Reading a nanobody interface on a Bifidobacterium helix-turn-helix protein

A binder at this site faces a mixed surface. Short nonpolar side chains and a glycine lie among aspartates and arginines, across helices and the loops beside them. Covering the nonpolar parts sheds water favorably, but covering a polar group costs energy unless the binder offers it a partner.

The target is a helix-turn-helix motif containing protein from Bifidobacterium, possibly one domain of it: MGLRELRLKRGLTQQQLADRLGVTRQRIAAIETGQRPIGGVSLDNALAICDALRVSNPRKLLDDAPSPQGD

The starting binder is a nanobody (VHH): QVQLQESGGGLVQAGDSLRLSCAASGRGFSIYNMGWFRQAPGKEREFVAGIRSRDGSTHYADFVKGRFTISRDNVKNTVYLQMNSLKPEDTAVYYCAAQYPLAETFPERYFLYWGQGTQVTVSS

Predicted complex (target, then binder):
Amino acid sequence: MGLRELRLKRGLTQQQLADRLGVTRQRIAAIETGQRPIGGVSLDNALAICDALRVSNPRKLLDDAPSPQGD
Amino acid sequence: QVQLQESGGGLVQAGDSLRLSCAASGRGFSIYNMGWFRQAPGKEREFVAGIRSRDGSTHYADFVKGRFTISRDNVKNTVYLQMNSLKPEDTAVYYCAAQYPLAETFPERYFLYWGQGTQVTVSS
């Protein structure tokens, strides 16, 4: 389950998550599209993202977002 | 989750100094960037000072530059605002706030956790 799905489970827009984390909406969008790989963020940043999404298992950030063709 | 409580406000005369404290409870105080904001009656809340967790660097609003100093003590889980040369225009409720370490700037919308505020009144 990737960042987009985790965000949507919390009912957050990209802008709302961006504001919680103190980053631009464009950074959130870039992570969700894969333009900025989530696996390249620092440990501190990954833990902050998990905290903002109330996710205990950071591995859930590494799952790909669902695609239209299904996988 | 961090809970914040300000203290040290009060009534002082112009030219006086005052030190505000912000006690944090909960886990992880040392990872948050911290800031002070203020709100005068009938006005929007405005940024006063910020301090980053990563390197301790500080930033100040133009109106307080040179008069106020923000500092933090990660052992005591406390943030301070030293306010010198107070003016009647500094009269406001002062709020302590916290943001995640990812934040690189201090706009109000980037602060997730807020204290209840402490009143500072500066008389002529």

Residues are numbered sequentially along each chain, without an antibody numbering scheme. All structures and binding outcomes here are predictions from computer models, and none has been measured.

At the start, the nanobody meets the target through CDR3. Its Y100 lies against target R20, L21, A48, D51 and A52, and hydrogen bonds to D51. Binder L102 touches target L21, V23 and N45, and A103 rests on target G22. Binder R109 forms a salt bridge with target D19, Y110 covers target D19 and G22, and L112 meets target R20. Each mutant carries a substitution in the nanobody and is compared with the working design, the best one so far.

A103L, when placed in the starting design, shifts predicted binding unfavorably. The alanine sits against target G22, which has no side chain, so its methyl group approaches the backbone directly. With leucine, the mutant has no reliable modeled placement. A larger group may not fit this close to the target's loop, and alanine stays.

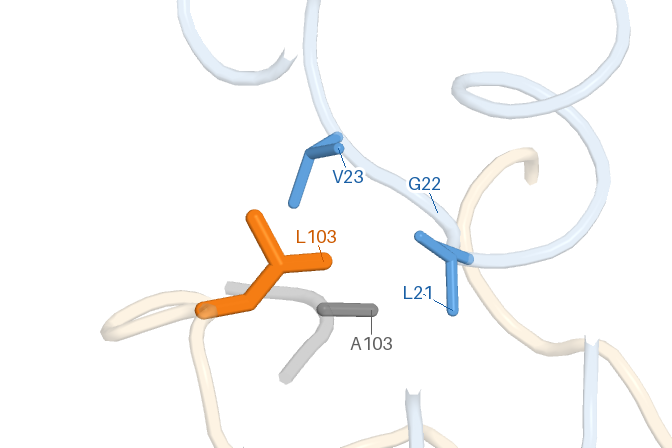
A103L beside target L21, G22 and V23, with the old side chain in gray, the new one in orange and target residues in blue. The close-ups each come from a single predicted structure, whose polar contacts are dashed; the text goes by what most predictions agree on, which may be fewer bonds.

A103Y appears detrimental to predicted binding. Tyrosine replaces the small contact at target G22 with a broad ring and a hydroxyl, and again the model cannot settle on a complex. The result is consistent with limited room here, and the working design is unchanged.

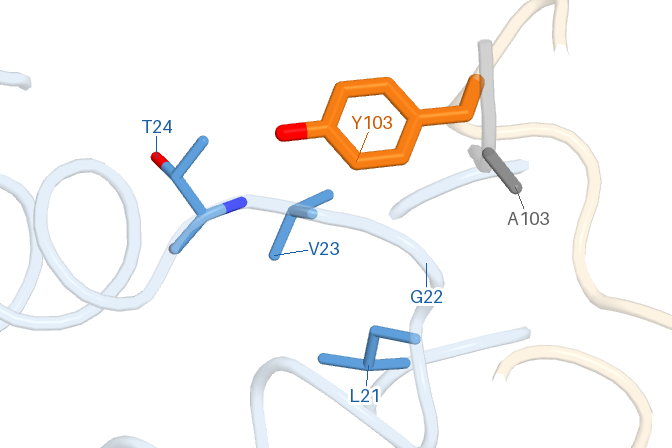
A103Y near target L21, G22, V23 and T24.

With Y100K in place, the binder is expected to bind less well. The tyrosine covers target L21, A48 and A52 while hydrogen bonding to D51. Lysine could in principle pair with that aspartate, but no dependable bound arrangement emerges. A charge is probably a poor match for the nonpolar part of this patch, and tyrosine is retained.

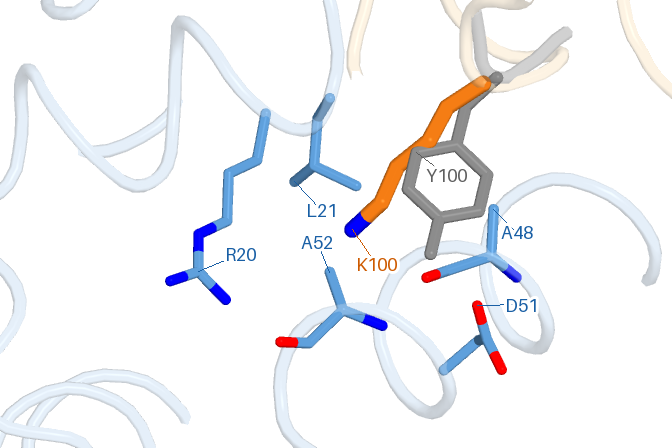
Y100K laid onto the earlier design's pose, with target R20, L21, A48, D51 and A52.

F106W shifts modeled binding favorably. Neither the phenylalanine nor the tryptophan at this CDR3 position keeps a steady contact with the target, although binder Y110 now also reaches target V23. The larger ring may support the loop's shape from within, but the contacts do not establish this. F106W joins the working design.

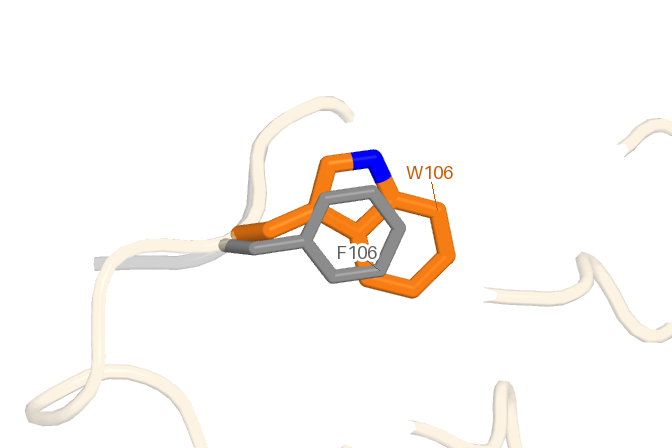
F106W, with no target residue close enough to be drawn.

Y110P appears strongly detrimental to computed binding. In the working design, this CDR3 tyrosine spreads over target D19, G22 and V23, whereas the proline mutant cannot be placed with confidence. Proline removes both the broad ring and the backbone NH, so lost coverage and a distorted loop are both possible causes. The tyrosine remains.

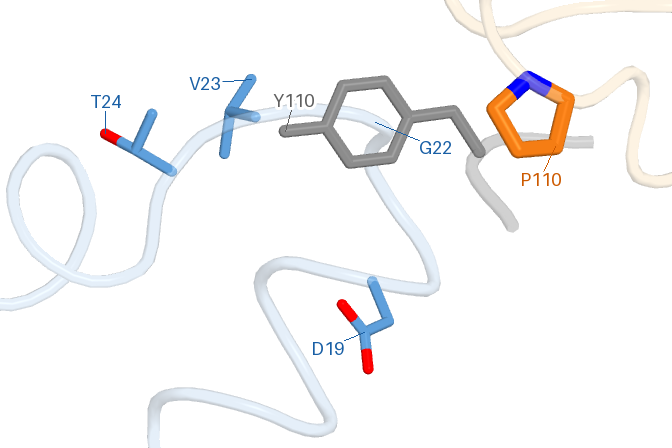
Y110P near target D19, G22, V23 and T24.

With L102H, the binder is predicted to bind much more weakly. The leucine nestles among target L21, V23, N45 and A48, a largely nonpolar group, and histidine leaves the binding geometry uncertain. Its flat, polar ring likely suits this environment less well than a branched hydrocarbon does. The substitution is dropped.

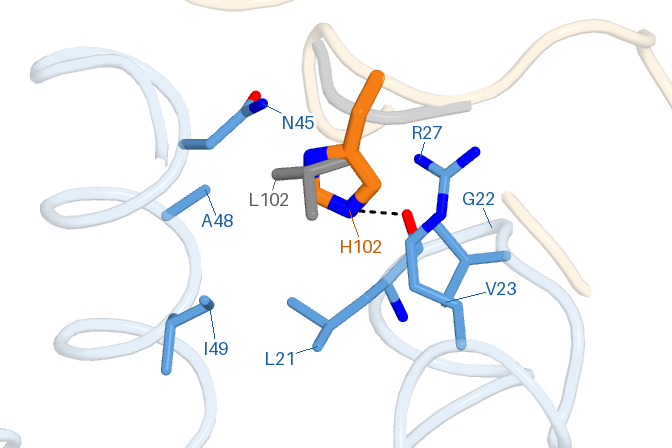
L102H among target L21, G22, V23, R27, N45, A48 and I49.

A103S moves predicted binding in an unfavorable direction. Serine preserves the alanine's contact with target G22 and adds a hydrogen bond to that residue's backbone. A new bond need not be a net gain, because both partners give up water to form it, and that cost may dominate here. Alanine is kept.

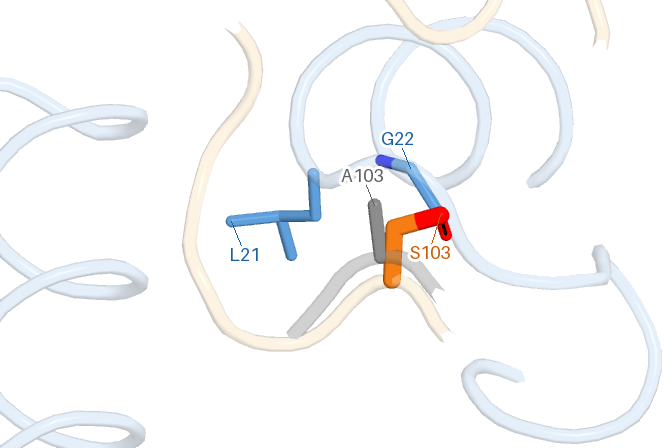
A103S beside target L21 and G22.

A103V appears highly detrimental to modeled binding. The alanine's contact with target G22 gives way to a complex that cannot be modeled reliably. Valine is only modestly larger, but it branches right next to the backbone, where it has little freedom to turn away from an obstruction. The working design stays as it is.

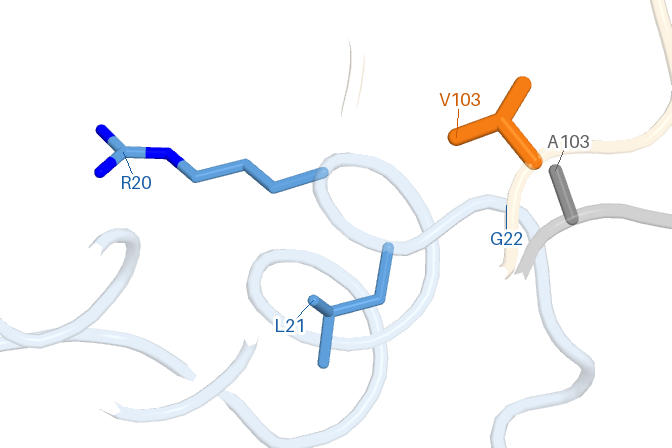
A103V near target R20, L21 and G22.

With L112P in place, the binder is expected to bind much better. Both leucine and proline touch target R20, and the only listed change elsewhere is that binder L102 loses its contact with target L21. The contacts therefore do not explain the gain. Proline restricts the backbone and may help hold the end of CDR3 in a shape suited to binding. L112P is carried forward with F106W.

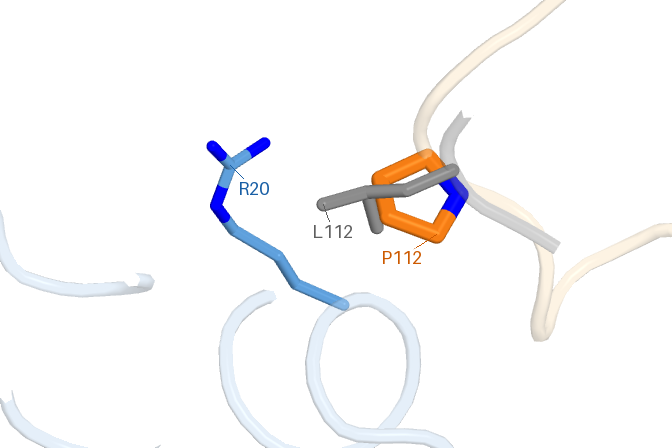
L112P beside target R20.

R109G, placed in the working design, shifts predicted binding sharply for the worse. The arginine lies along target D19 and forms a salt bridge with it, while glycine hardly reaches that residue. Losing the charge pair is the likeliest cause, though glycine may also loosen the loop. Arginine stays.

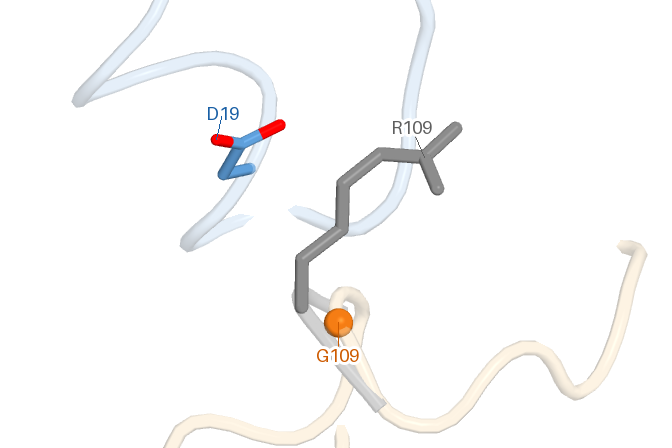
R109G beside target D19.

Y100R appears very detrimental to predicted binding. At this stage the tyrosine covers its original patch and hydrogen bonds to both target D51 and the backbone of A52. Arginine yields no trustworthy model of the complex. As with lysine, a nearby aspartate seems insufficient to justify a positive charge beside nonpolar residues and target R20, so the mutant is set aside.

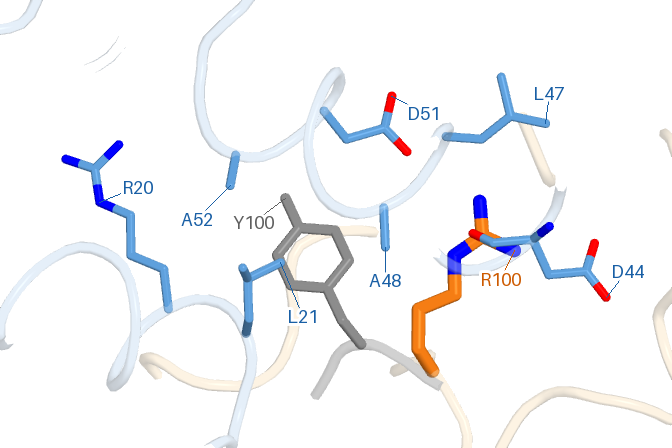
Y100R among target R20, L21, D44, L47, A48, D51 and A52.

With A103S, now in the background of F106W and L112P, the binder is again expected to bind less well. Serine keeps the contact with target G22 and bonds to its backbone, and binder Y110 gains a hydrogen bond to the backbone of target V23. Even so, the plain methyl group is favored, perhaps because it needs no polar partner. Alanine remains.

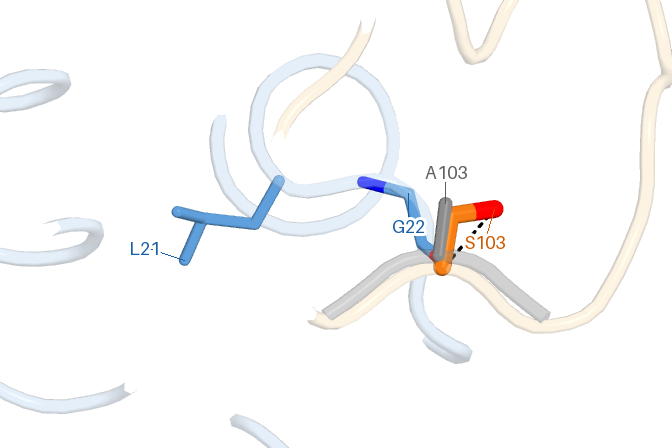
A103S next to target L21 and G22.

Y100P leaves predicted binding about where it was. Proline still touches target R20, L21 and A48, but gives up the tyrosine's contacts and hydrogen bonds with D51 and A52. Meanwhile, binder I31 in CDR1 comes against target D44, L47 and A48, which may make up the difference. The aromatic ring thus seems replaceable by at least one uncharged side chain. With no clear gain, the working design keeps tyrosine.

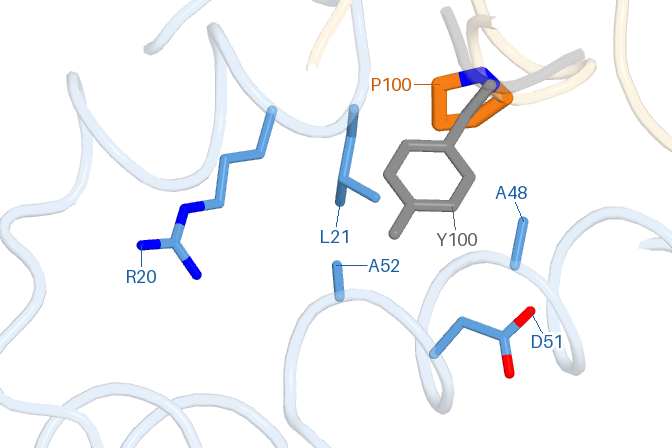
Y100P with target R20, L21, A48, D51 and A52.

P101I appears highly beneficial to modeled binding. The CDR3 proline touches target A48, while isoleucine lies against target D44 instead. Binder I31 gains contacts with target A48 and D51, and binder R54 in CDR2 forms a salt bridge with target D44. Releasing the proline's constraint may let the nanobody settle so that its other loops engage, in which case much of the benefit arises away from the substituted residue. P101I enters the working design.

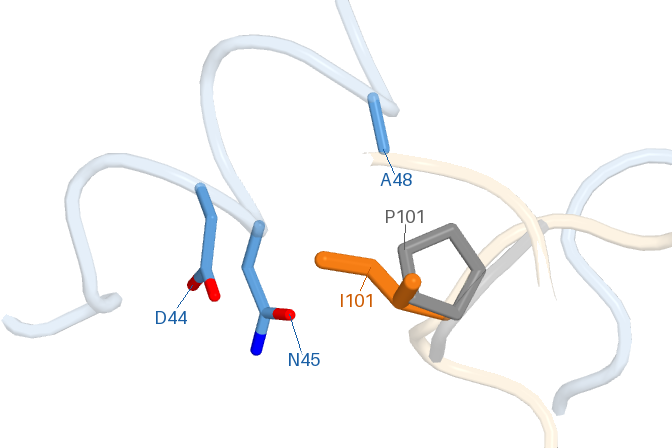
P101I near target D44, N45 and A48.

With L102S, the binder is predicted to bind more weakly. The leucine now sits against target V23, N45 and I49, and serine trades these contacts for a hydrogen bond to the backbone of target L21. Binder A103 also gains a backbone hydrogen bond with L21, while I31 loses target A48. Together with the histidine result, this suggests that polar groups cannot replace nonpolar filling here. Leucine is retained.

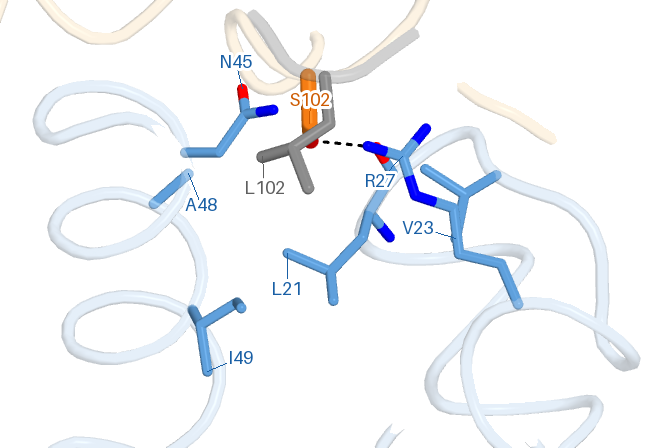
L102S among target L21, V23, R27, N45, A48 and I49.

Y32R shifts computed binding very unfavorably. This CDR1 tyrosine hydrogen bonds to target D51, and arginine turns that interaction into a salt bridge. The contacts alone do not account for so large a loss. Arginine may cost more to strip of water than the pairing repays, or the ring may help support the binder's loops. The tyrosine stays.

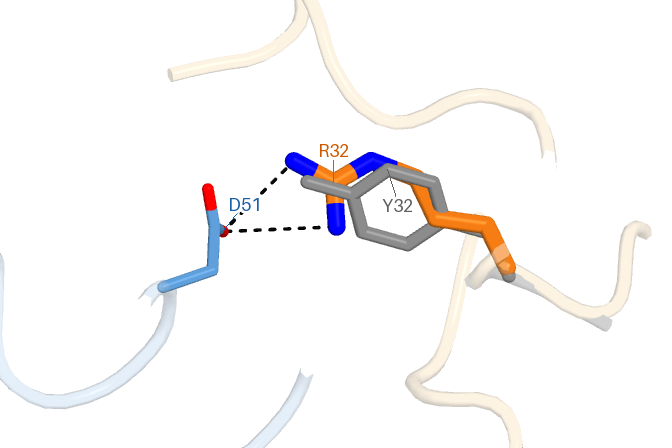
Y32R beside target D51.

Y100D appears strongly detrimental to predicted binding. The tyrosine's coverage of target R20, L21, A48, D51 and A52 gives way to an unresolved binding arrangement. Aspartate would bring a negative charge near D51 and the nonpolar residues around it. Since lysine and arginine also lose ground while proline does not, charge of either sign seems to be the difficulty. The substitution is not kept.

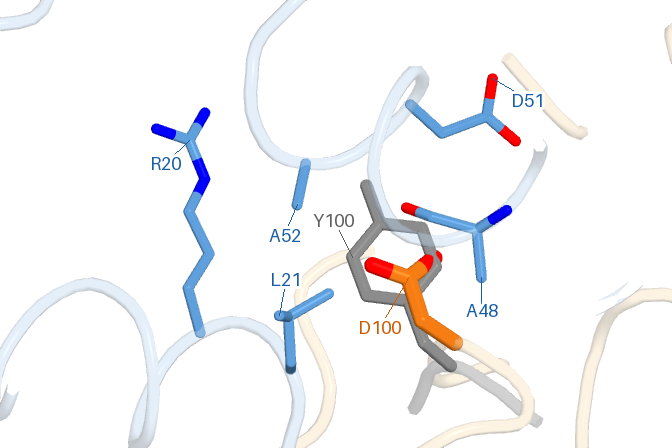
Y100D with target R20, L21, A48, D51 and A52.

With I101M in place, the binder is expected to bind less well. Both side chains touch target D44, so the contacts offer no clear explanation. Methionine is more flexible, and may lose more freedom on binding or steady the loop less well than the branched isoleucine. The working design keeps I101.

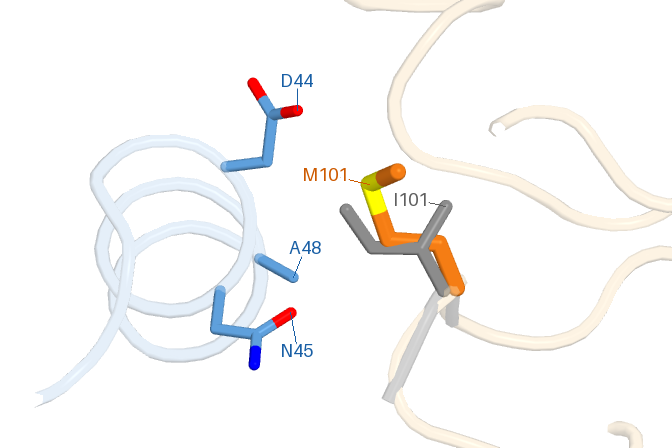
I101M near target D44, N45 and A48.

The best design overall combines F106W, L112P and P101I. It is predicted to bind much better than the starting nanobody, with a confidently modeled interface.

Its sequence is: QVQLQESGGGLVQAGDSLRLSCAASGRGFSIYNMGWFRQAPGKEREFVAGIRSRDGSTHYADFVKGRFTISRDNVKNTVYLQMNSLKPEDTAVYYCAAQYILAETWPERYFPYWGQGTQVTVSS

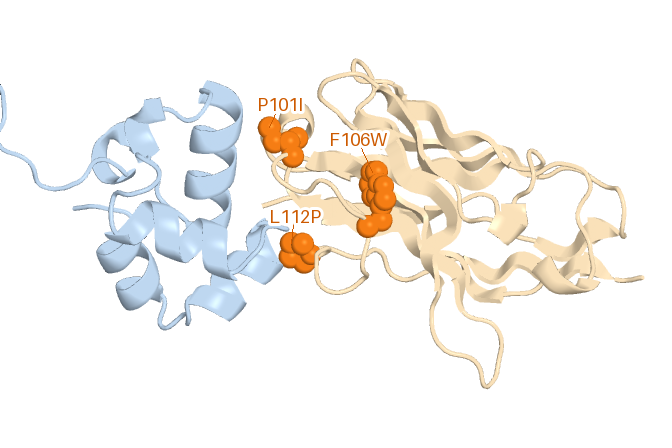
The whole final complex, with the target in pale blue, the binder in pale orange and the side chains that differ from the start as orange spheres.

Against this target, the predictions favor a CDR3 that covers the nonpolar surface with uncharged side chains. Binder position 100 suits tyrosine, which spans target R20, L21, A48, D51 and A52, although proline does about as well. Position 102 favors leucine against target V23, N45 and I49. Position 103 favors alanine against target G22, and position 110 favors tyrosine over proline for covering target D19 and G22. Isoleucine at 101, proline at 112 and tryptophan at 106 are also preferred, possibly for the way they shape the loop.

Around that core, the modeled interface pairs binder R109 with target D19, and binder R54 with target D44 and N45. Binder Y32 offers target D51 a neutral hydrogen bond, and I31 lies against target A48 and D51. Framework Q1 bonds to the backbone of D51 and touches the target's own R54. The roles of binder Q1, I31 and R54 rest on modeled contacts alone, since none is substituted.

The predictions argue against a charge at 100, a polar side chain at 102, added bulk or a hydroxyl at 103, methionine at 101, glycine at 109 and arginine at 32. An extra hydrogen bond or salt bridge is not enough reason to keep a substitution here, and the largest predicted gains come from nonpolar changes that also alter the freedom of the CDR3 backbone.